# Minibinder replacements against a DUF6917 domain-containing protein

The target was a DUF6917 domain-containing protein from Anaerolineaceae.

Target sequence: MPDPYANQLFSTSGTPCVEKTPVTGVINCTLHARSERRGLELAAFPSRALLKNEIHELILTAEECGPGKTVNQIAYLGFFEIQQGGILWVGDRVTLNGETIGVLAGYDLTHFPNHFNIVIKAPAPLKTGLESGVHPGDTVAFIFEKPESQS

Starting binder sequence: GRIYFDIEFGGDSNDEEDRENRRKFVKRARRRIKRIIRSYAKSDDLSDEERDEFRDKVFDEARDILEEARKYGIVRISLALDD

A model of the two together, with the target as the first chain:
Amino acid sequence: MPDPYANQLFSTSGTPCVEKTPVTGVINCTLHARSERRGLELAAFPSRALLKNEIHELILTAEECGPGKTVNQIAYLGFFEIQQGGILWVGDRVTLNGETIGVLAGYDLTHFPNHFNIVIKAPAPLKTGLESGVHPGDTVAFIFEKPESQS
Amino acid sequence: GRIYFDIEFGGDSNDEEDRENRRKFVKRARRRIKRIIRSYAKSDDLSDEERDEFRDKVFDEARDILEEARKYGIVRISLALDD
Repeated sequence: MPDPYANQLFSTSGTPCVEKTPVTGVINCTLHARSERRGLELAAFPSRALLKNEIHELILTAEECGPGKTVNQIAYLGFFEIQQGGILWVGDRVTLNGETIGVLAGYDLTHFPNHFNIVIKAPAPLKTGLESGVHPGDTVAFIFEKPESQS
Repeated sequence: GRIYFDIEFGGDSNDEEDRENRRKFVKRARRRIKRIIRSYAKSDDLSDEERDEFRDKVFDEARDILEEARKYGIVRISLALDD
């Protein structure tokens, strides 16, 4: 019964066991909206598989948050269409045109089964997609960040 | 607040039928969004819950429009819900 691979898989069961290809997409709608008391309840699951061509919503918050938490102060960034599918993980570094904008914090299911709200923790003050200069055609990427490699 | 909803096409088309199909799609898409706006326009003072519901419906429709627009080439949407 003892299997070296079983022990190795157990020790890495909370993170991907293999190198993760970044999930990428392209902005196809810029949003300009915000809410102070939205009450988004983030799903308890820390990961989500996304497929090419899916269209999802991007939301920013500066609140301390994560799976199972509620966020209230938000700014809407945009919709994007997946180009390179894969698995999102809470903690992924999120980039817009290669520039880091925040860290993936969780998923909200208000719009299920139409689409997901993908919630990104970003520094205050929050800017909407319009205020940030987000344009359709901009590239979004979700890059796995190993724990404790942050300085 | 104002609501801005615009649709942009990527690239030019030399085919008149393609251009006409794009125009028809845009007209239908704008009508779909306007219908939602009109359903909430009778109240000058939406509650926070009603405002969230309105925005959520507009965003669902916008996402569906983006998916449908794929077959007409690159379609860009600008949507602003500013109070």

Nothing was measured in the lab: all structures and effects on binding were a model's predictions.

## Round 1: p.Ile77Ala

With p.Ile77Ala, computed binding went up, and the replacement was carried forward. Ile77, on the binder's second strand, had made backbone hydrogen bonds to target Asn28 and Thr30 and rested against Cys29. Alanine kept the Thr30 and Cys29 contacts but lost the Asn28 bond, while binder Arg70 settled against target Glu81. A smaller side chain may have fitted more easily where the strands paired.

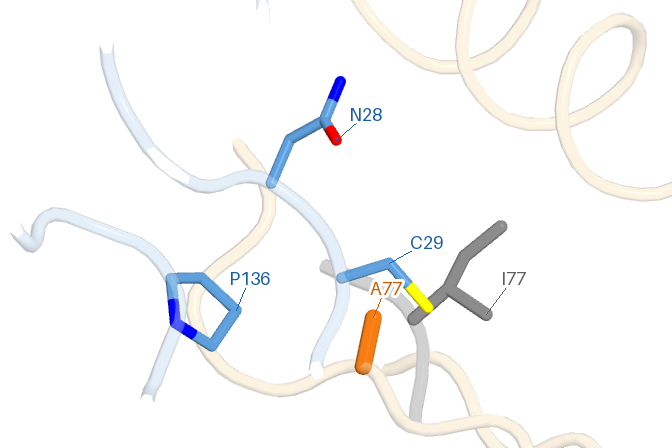
Binder p.Ile77Ala, with the old side chain in gray, the new one in orange, and target Asn28, Cys29 and Pro136 in blue. Only one of the repeated predictions is pictured each time, with dashes for its possible hydrogen bonds; the text counts only contacts that most of the models share.

## Round 2: p.Leu66Ala

The replacement p.Leu66Ala was predicted to be very harmful and was dropped. Leu66, on the binder's second helix, had nestled against target Asn28, Cys29 and Phe79, whereas alanine only grazed Asn28 and Ile55. The short side chain probably left a hydrophobic gap, which new contacts from binder Arg63 and Glu67 to target Ile55 did not offset.

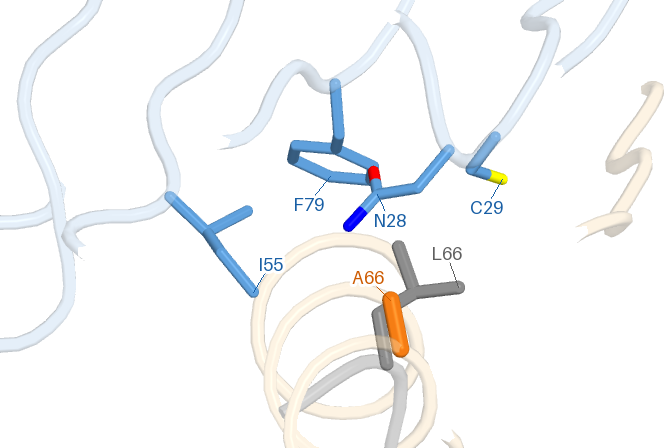
Binder p.Leu66Ala beside target Asn28, Cys29, Ile55 and Phe79.

## Round 3: p.Leu66Tyr

Computed binding went down sharply with p.Leu66Tyr, so leucine stayed. Tyrosine still reached target Cys29 and Phe79 but lost leucine's packing against Asn28. Extra bulk was no substitute, perhaps because a flat ring with a polar tip matched this patch poorly.

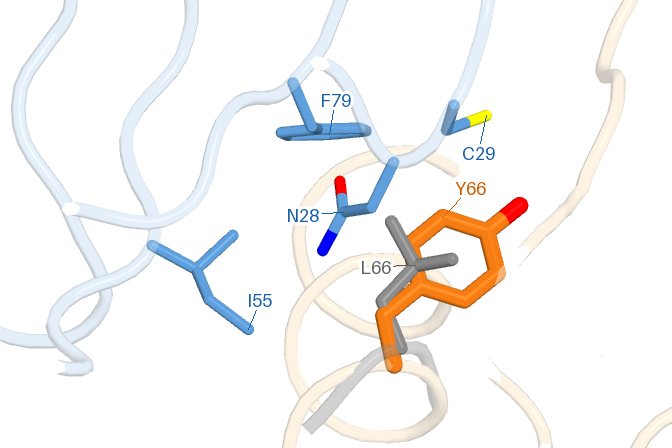
Binder p.Leu66Tyr with target Asn28, Cys29, Ile55 and Phe79.

## Round 4: p.Ala77Thr

Against the best design so far, p.Ala77Thr was predicted to be harmful, and alanine was retained. Threonine kept the contacts with target Cys29 and Thr30 and restored the backbone bond to Asn28, while binder Arg70 stopped packing against target Glu81. This resembled the isoleucine arrangement. Both residues branch next to the backbone, a shape that may have been awkward here.

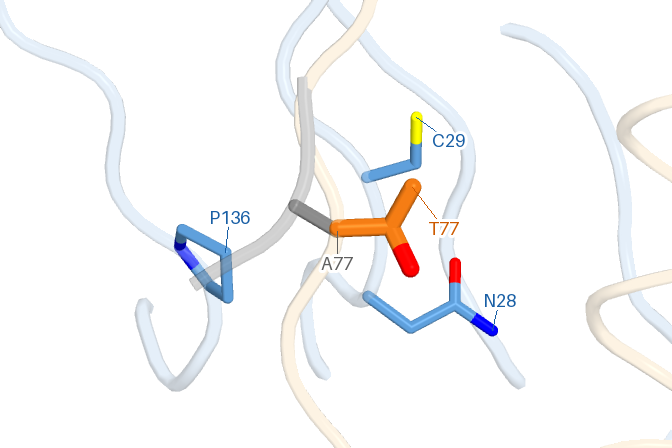
Binder p.Ala77Thr near target Asn28, Cys29 and Pro136.

## Round 5: p.Asp52Asn

The replacement p.Asp52Asn was predicted to be helpful and joined Ala77 in the best design so far. On the second helix, Asp52 had formed a salt bridge with target Arg38; the neutral asparagine lost it but still lay against that arginine. Elsewhere, binder Arg63 gained a hydrogen bond to the backbone of target Ile55, and binder Arg70 lost its packing against target Glu81. These contacts did not clearly explain the gain.

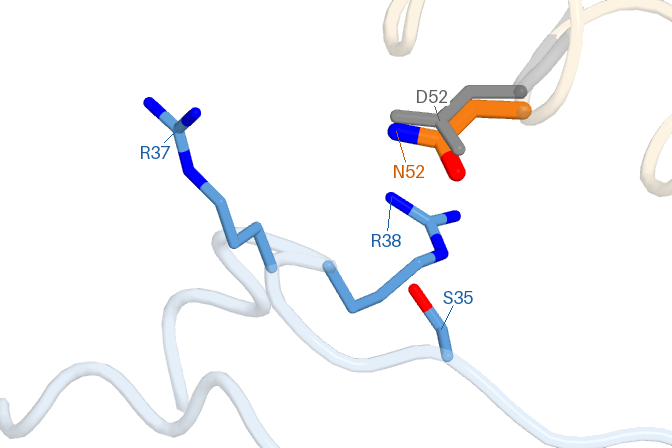
Binder p.Asp52Asn beside target Ser35, Arg37 and Arg38.

## Round 6: p.Phe59Met

Computed binding held about steady with p.Phe59Met, which was not adopted. From the middle of the second helix, methionine covered the same target residues as phenylalanine: Leu31, Glu57, Tyr76 and Phe79. A flexible hydrophobic chain could apparently stand in for the ring. Binder Arg55 meanwhile left target Tyr76 and Arg38 to bond with the backbone of Arg34.

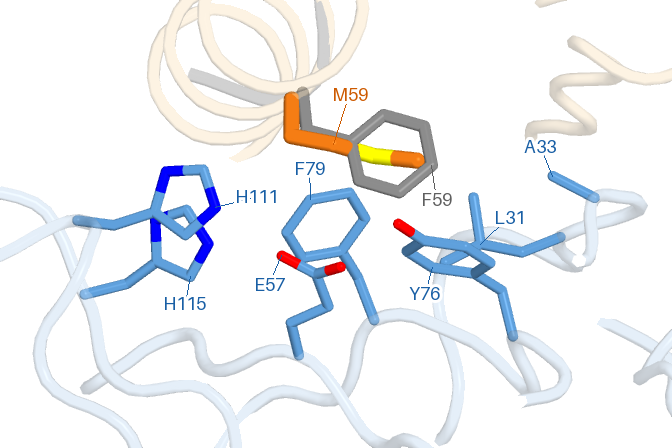
Binder p.Phe59Met among target residues including Leu31, Glu57, Tyr76 and Phe79.

## Round 7: p.Phe59Arg

The replacement p.Phe59Arg was predicted to be harmless but no better, so Phe59 remained. Arginine lost the packing against target Leu31, kept Tyr76 and Phe79, and added a salt bridge to Glu57 and a hydrogen bond to Tyr76. Those polar gains may have balanced the lost packing and the nearby positive charge of target Arg38. Binder Arg55 shifted as in round 6.

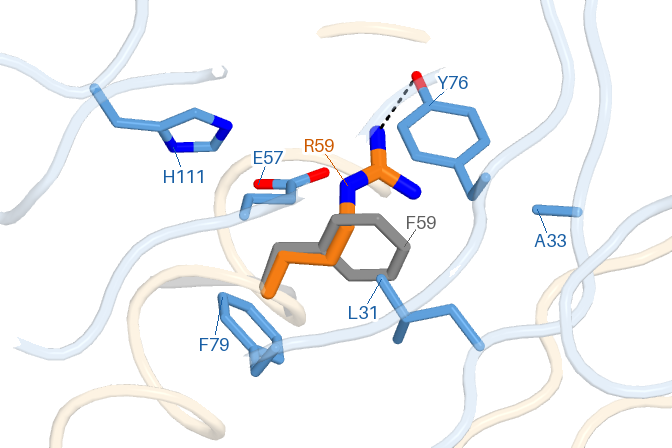
Binder p.Phe59Arg among target residues including Leu31, Glu57, Tyr76 and Phe79.

## Round 8: p.Leu79Phe

With p.Leu79Phe, computed binding went down steeply, and the replacement was discarded. This second-strand position kept its backbone bonds to target Thr30 and His32, but phenylalanine lost leucine's packing against Leu31. Binder Arg63 also lost its bond to target Ile55. The rigid ring probably could not tuck in where leucine had.

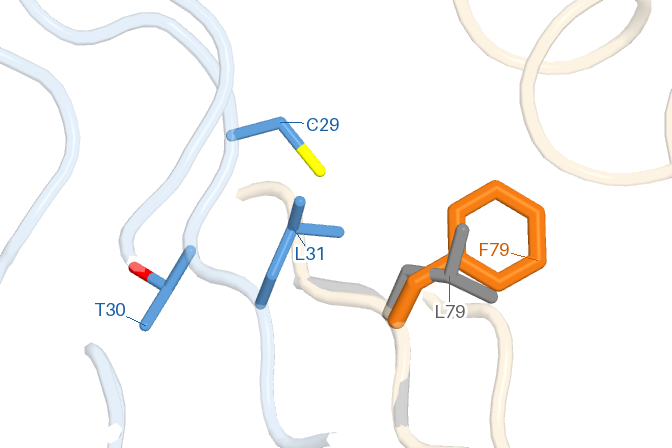
Binder p.Leu79Phe alongside target Cys29, Thr30 and Leu31.

## Round 9: p.Arg55Ile

The replacement p.Arg55Ile left computed binding essentially unchanged and was not kept. On the second helix, isoleucine still leaned on target Tyr76, without arginine's hydrogen bond to it or its like charge near Arg38. Binder Arg51 and Asn52 gained hydrogen bonds to the target's Arg34 backbone and Ser35, respectively. The gains and losses may have cancelled.

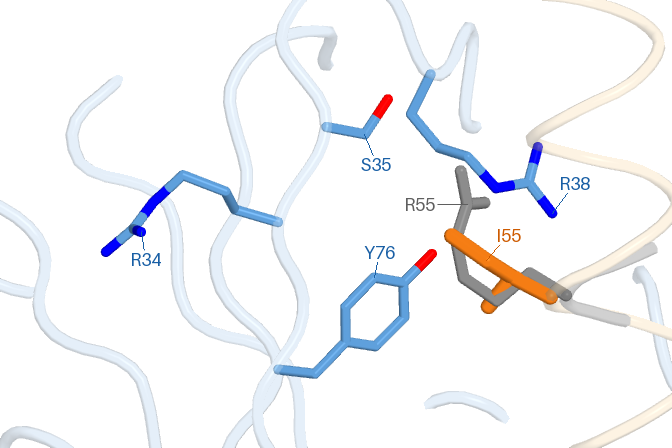
Binder p.Arg55Ile with target Arg34, Ser35, Arg38 and Tyr76.

## Round 10: p.Ala62Leu

Computed binding went down with p.Ala62Leu, so alanine stayed. Ala62, on the second helix, had only brushed target Phe79, whereas leucine pressed against both Cys29 and Phe79. Binder Asn52 gained a bond to the backbone of target Arg38, and binder Arg55 shifted as in round 6. The added contact did not help, possibly because leucine crowded a patch already served by binder Leu66.

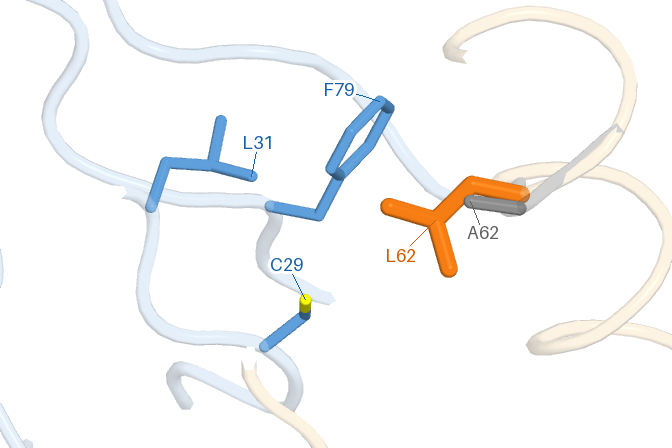
Binder p.Ala62Leu facing target Cys29, Leu31 and Phe79.

## Round 11: p.Arg76Leu

The replacement p.Arg76Leu was predicted to be strongly harmful and was rejected. Arg76, on the second strand, had lain against target Pro136, while leucine scarcely reached Pro136 or Asn28. Binder Arg55 and Arg63 also lost hydrogen bonds to target Tyr76 and Ile55, and binder Asp82 came away from target His32. Arginine's reach may have mattered, although length and charge were not tested separately.

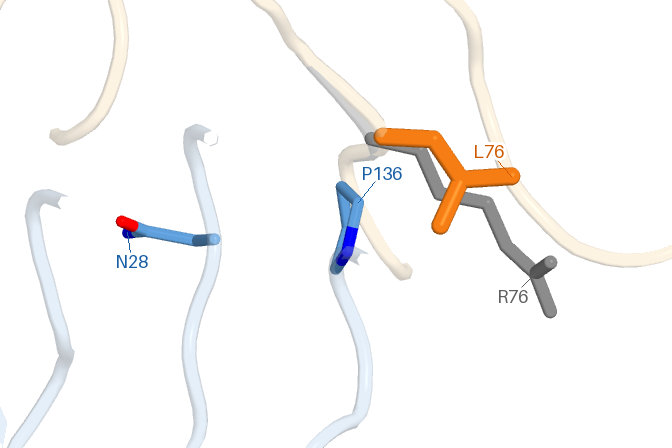
Binder p.Arg76Leu near target Asn28 and Pro136.

## Round 12: p.Arg63Tyr

Computed binding hardly moved with p.Arg63Tyr, and arginine was retained. At this second-helix position, tyrosine preserved the packing against target Ile55, Phe79, Asn114 and His115 and the bond to the Asn114 backbone, but not the bond to Ile55. Several other contacts rearranged, including new hydrogen bonds from binder Asn52. Covering this surface seemed more important than carrying a charge.

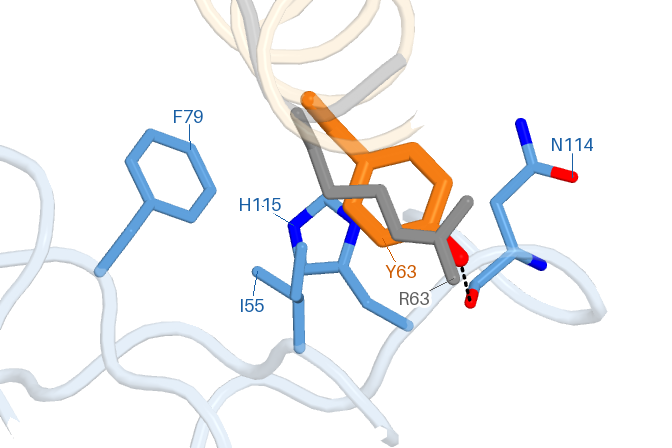
Binder p.Arg63Tyr among target Ile55, Phe79, Asn114 and His115.

## Round 13: p.Glu67Asp

The replacement p.Glu67Asp was predicted to be harmful and was set aside. Glu67, on the second helix, had only skimmed target Ile55, and aspartate made similarly faint contact with Asn53 and Ile55. Farther away, binder Asn52 lost its packing against target Arg38, and binder Arg55 moved its hydrogen bond from target Tyr76 to Arg34. The local contacts offered no clear explanation.

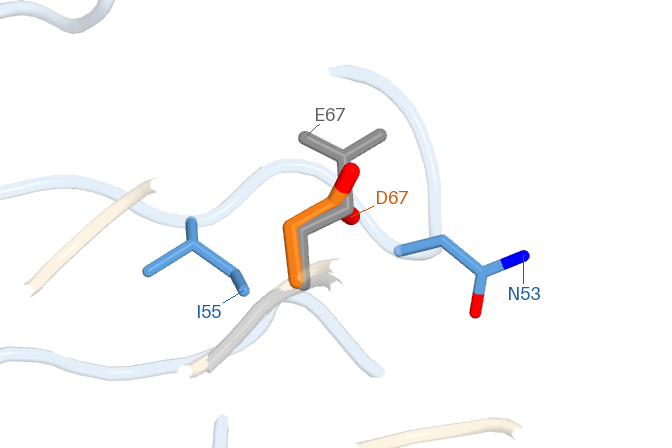
Binder p.Glu67Asp beside target Asn53 and Ile55.

## Round 14: p.Arg70Lys

With p.Arg70Lys, computed binding stayed about level, and the best design so far stood. Lysine, on the second helix, kept arginine's salt bridge to target Glu81 and hydrogen bond to the Asn53 backbone, while its packing moved from Asn53 to Ile55 and Glu81. Either long, positive side chain appeared to serve.

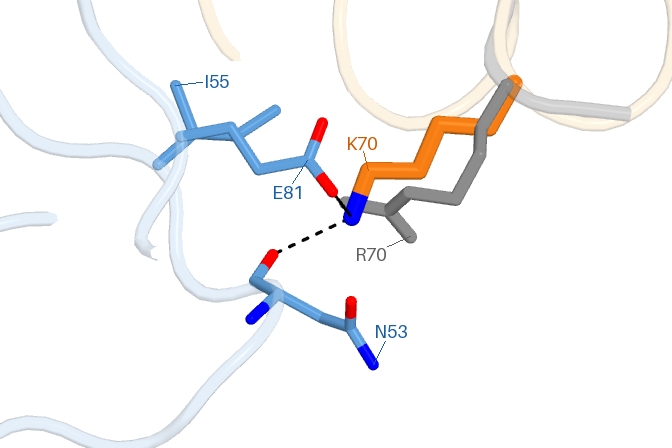
Binder p.Arg70Lys with target Asn53, Ile55 and Glu81.

## Round 15: p.Leu66Ser

The replacement p.Leu66Ser sent computed binding far down and was dropped. In the best design so far, leucine sat against target Asn28, Cys29, Ile55 and Phe79; serine made only glancing contact with the first three. Binder Asn52 and Arg55 also rearranged. As with alanine, a small side chain probably left the hydrophobic patch unfilled.

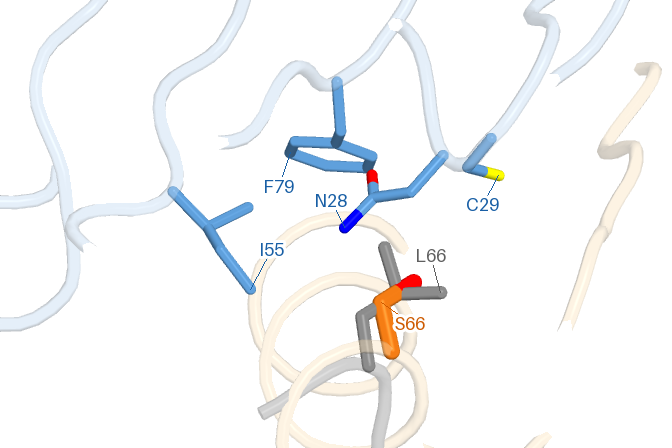
Binder p.Leu66Ser facing target Asn28, Cys29, Ile55 and Phe79.

## Round 16: p.Asp48Tyr

The replacement p.Asp48Tyr was predicted to be harmless, with no clear gain, and was not carried forward. Early in the second helix, Asp48 had formed a salt bridge with target Arg37, and tyrosine lay against that arginine instead. Contact with the ring may have compensated for the lost charge pair.

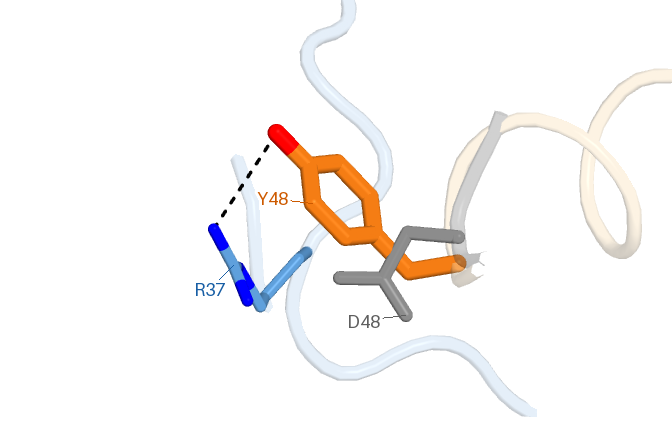
Binder p.Asp48Tyr next to target Arg37.

## The resulting design

The best design overall carried p.Asp52Asn/p.Ile77Ala. Its computed binding was far above that of the starting binder, and its interface was predicted with confidence.

Final binder sequence: GRIYFDIEFGGDSNDEEDRENRRKFVKRARRRIKRIIRSYAKSDDLSDEERNEFRDKVFDEARDILEEARKYGIVRASLALDD

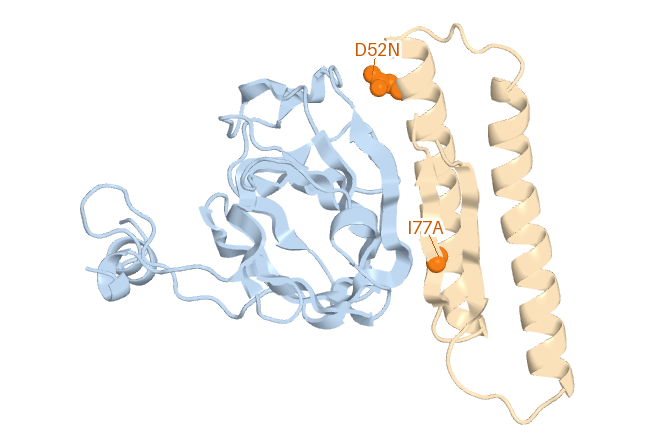
The final complex, with the target in pale blue, the binder in pale orange and the p.Asp52Asn/p.Ile77Ala side chains as orange spheres.

## What the predictions favored

The predictions favored a binder strand paired with the target's strand from Asn28 to His32, through the backbones of binder residues 77, 79 and 81. On that strand, small Ala77 did better than isoleucine or threonine, Leu79 suited target Leu31 far better than phenylalanine did, and long Arg76 was strongly preferred to leucine beside target Pro136.

On the binder's second helix, Leu66 was the most demanding position tested. It appeared to need a medium-sized aliphatic side chain against target Asn28, Cys29, Ile55 and Phe79. Positions 59 and 63 also covered much of the site but accepted different large side chains: phenylalanine, methionine or arginine at 59, and arginine or tyrosine at 63. Neutral asparagine was preferred to aspartate at 52, either arginine or lysine at 70 paired with target Glu81, and positions 48 and 55 tolerated trading polar bonds for packing.

The binder changes to avoid, on these predictions, were small or aromatic residues at 66, branching next to the backbone at 77, phenylalanine at 79, leucine at 62 or 76, and shortening Glu67 to aspartate.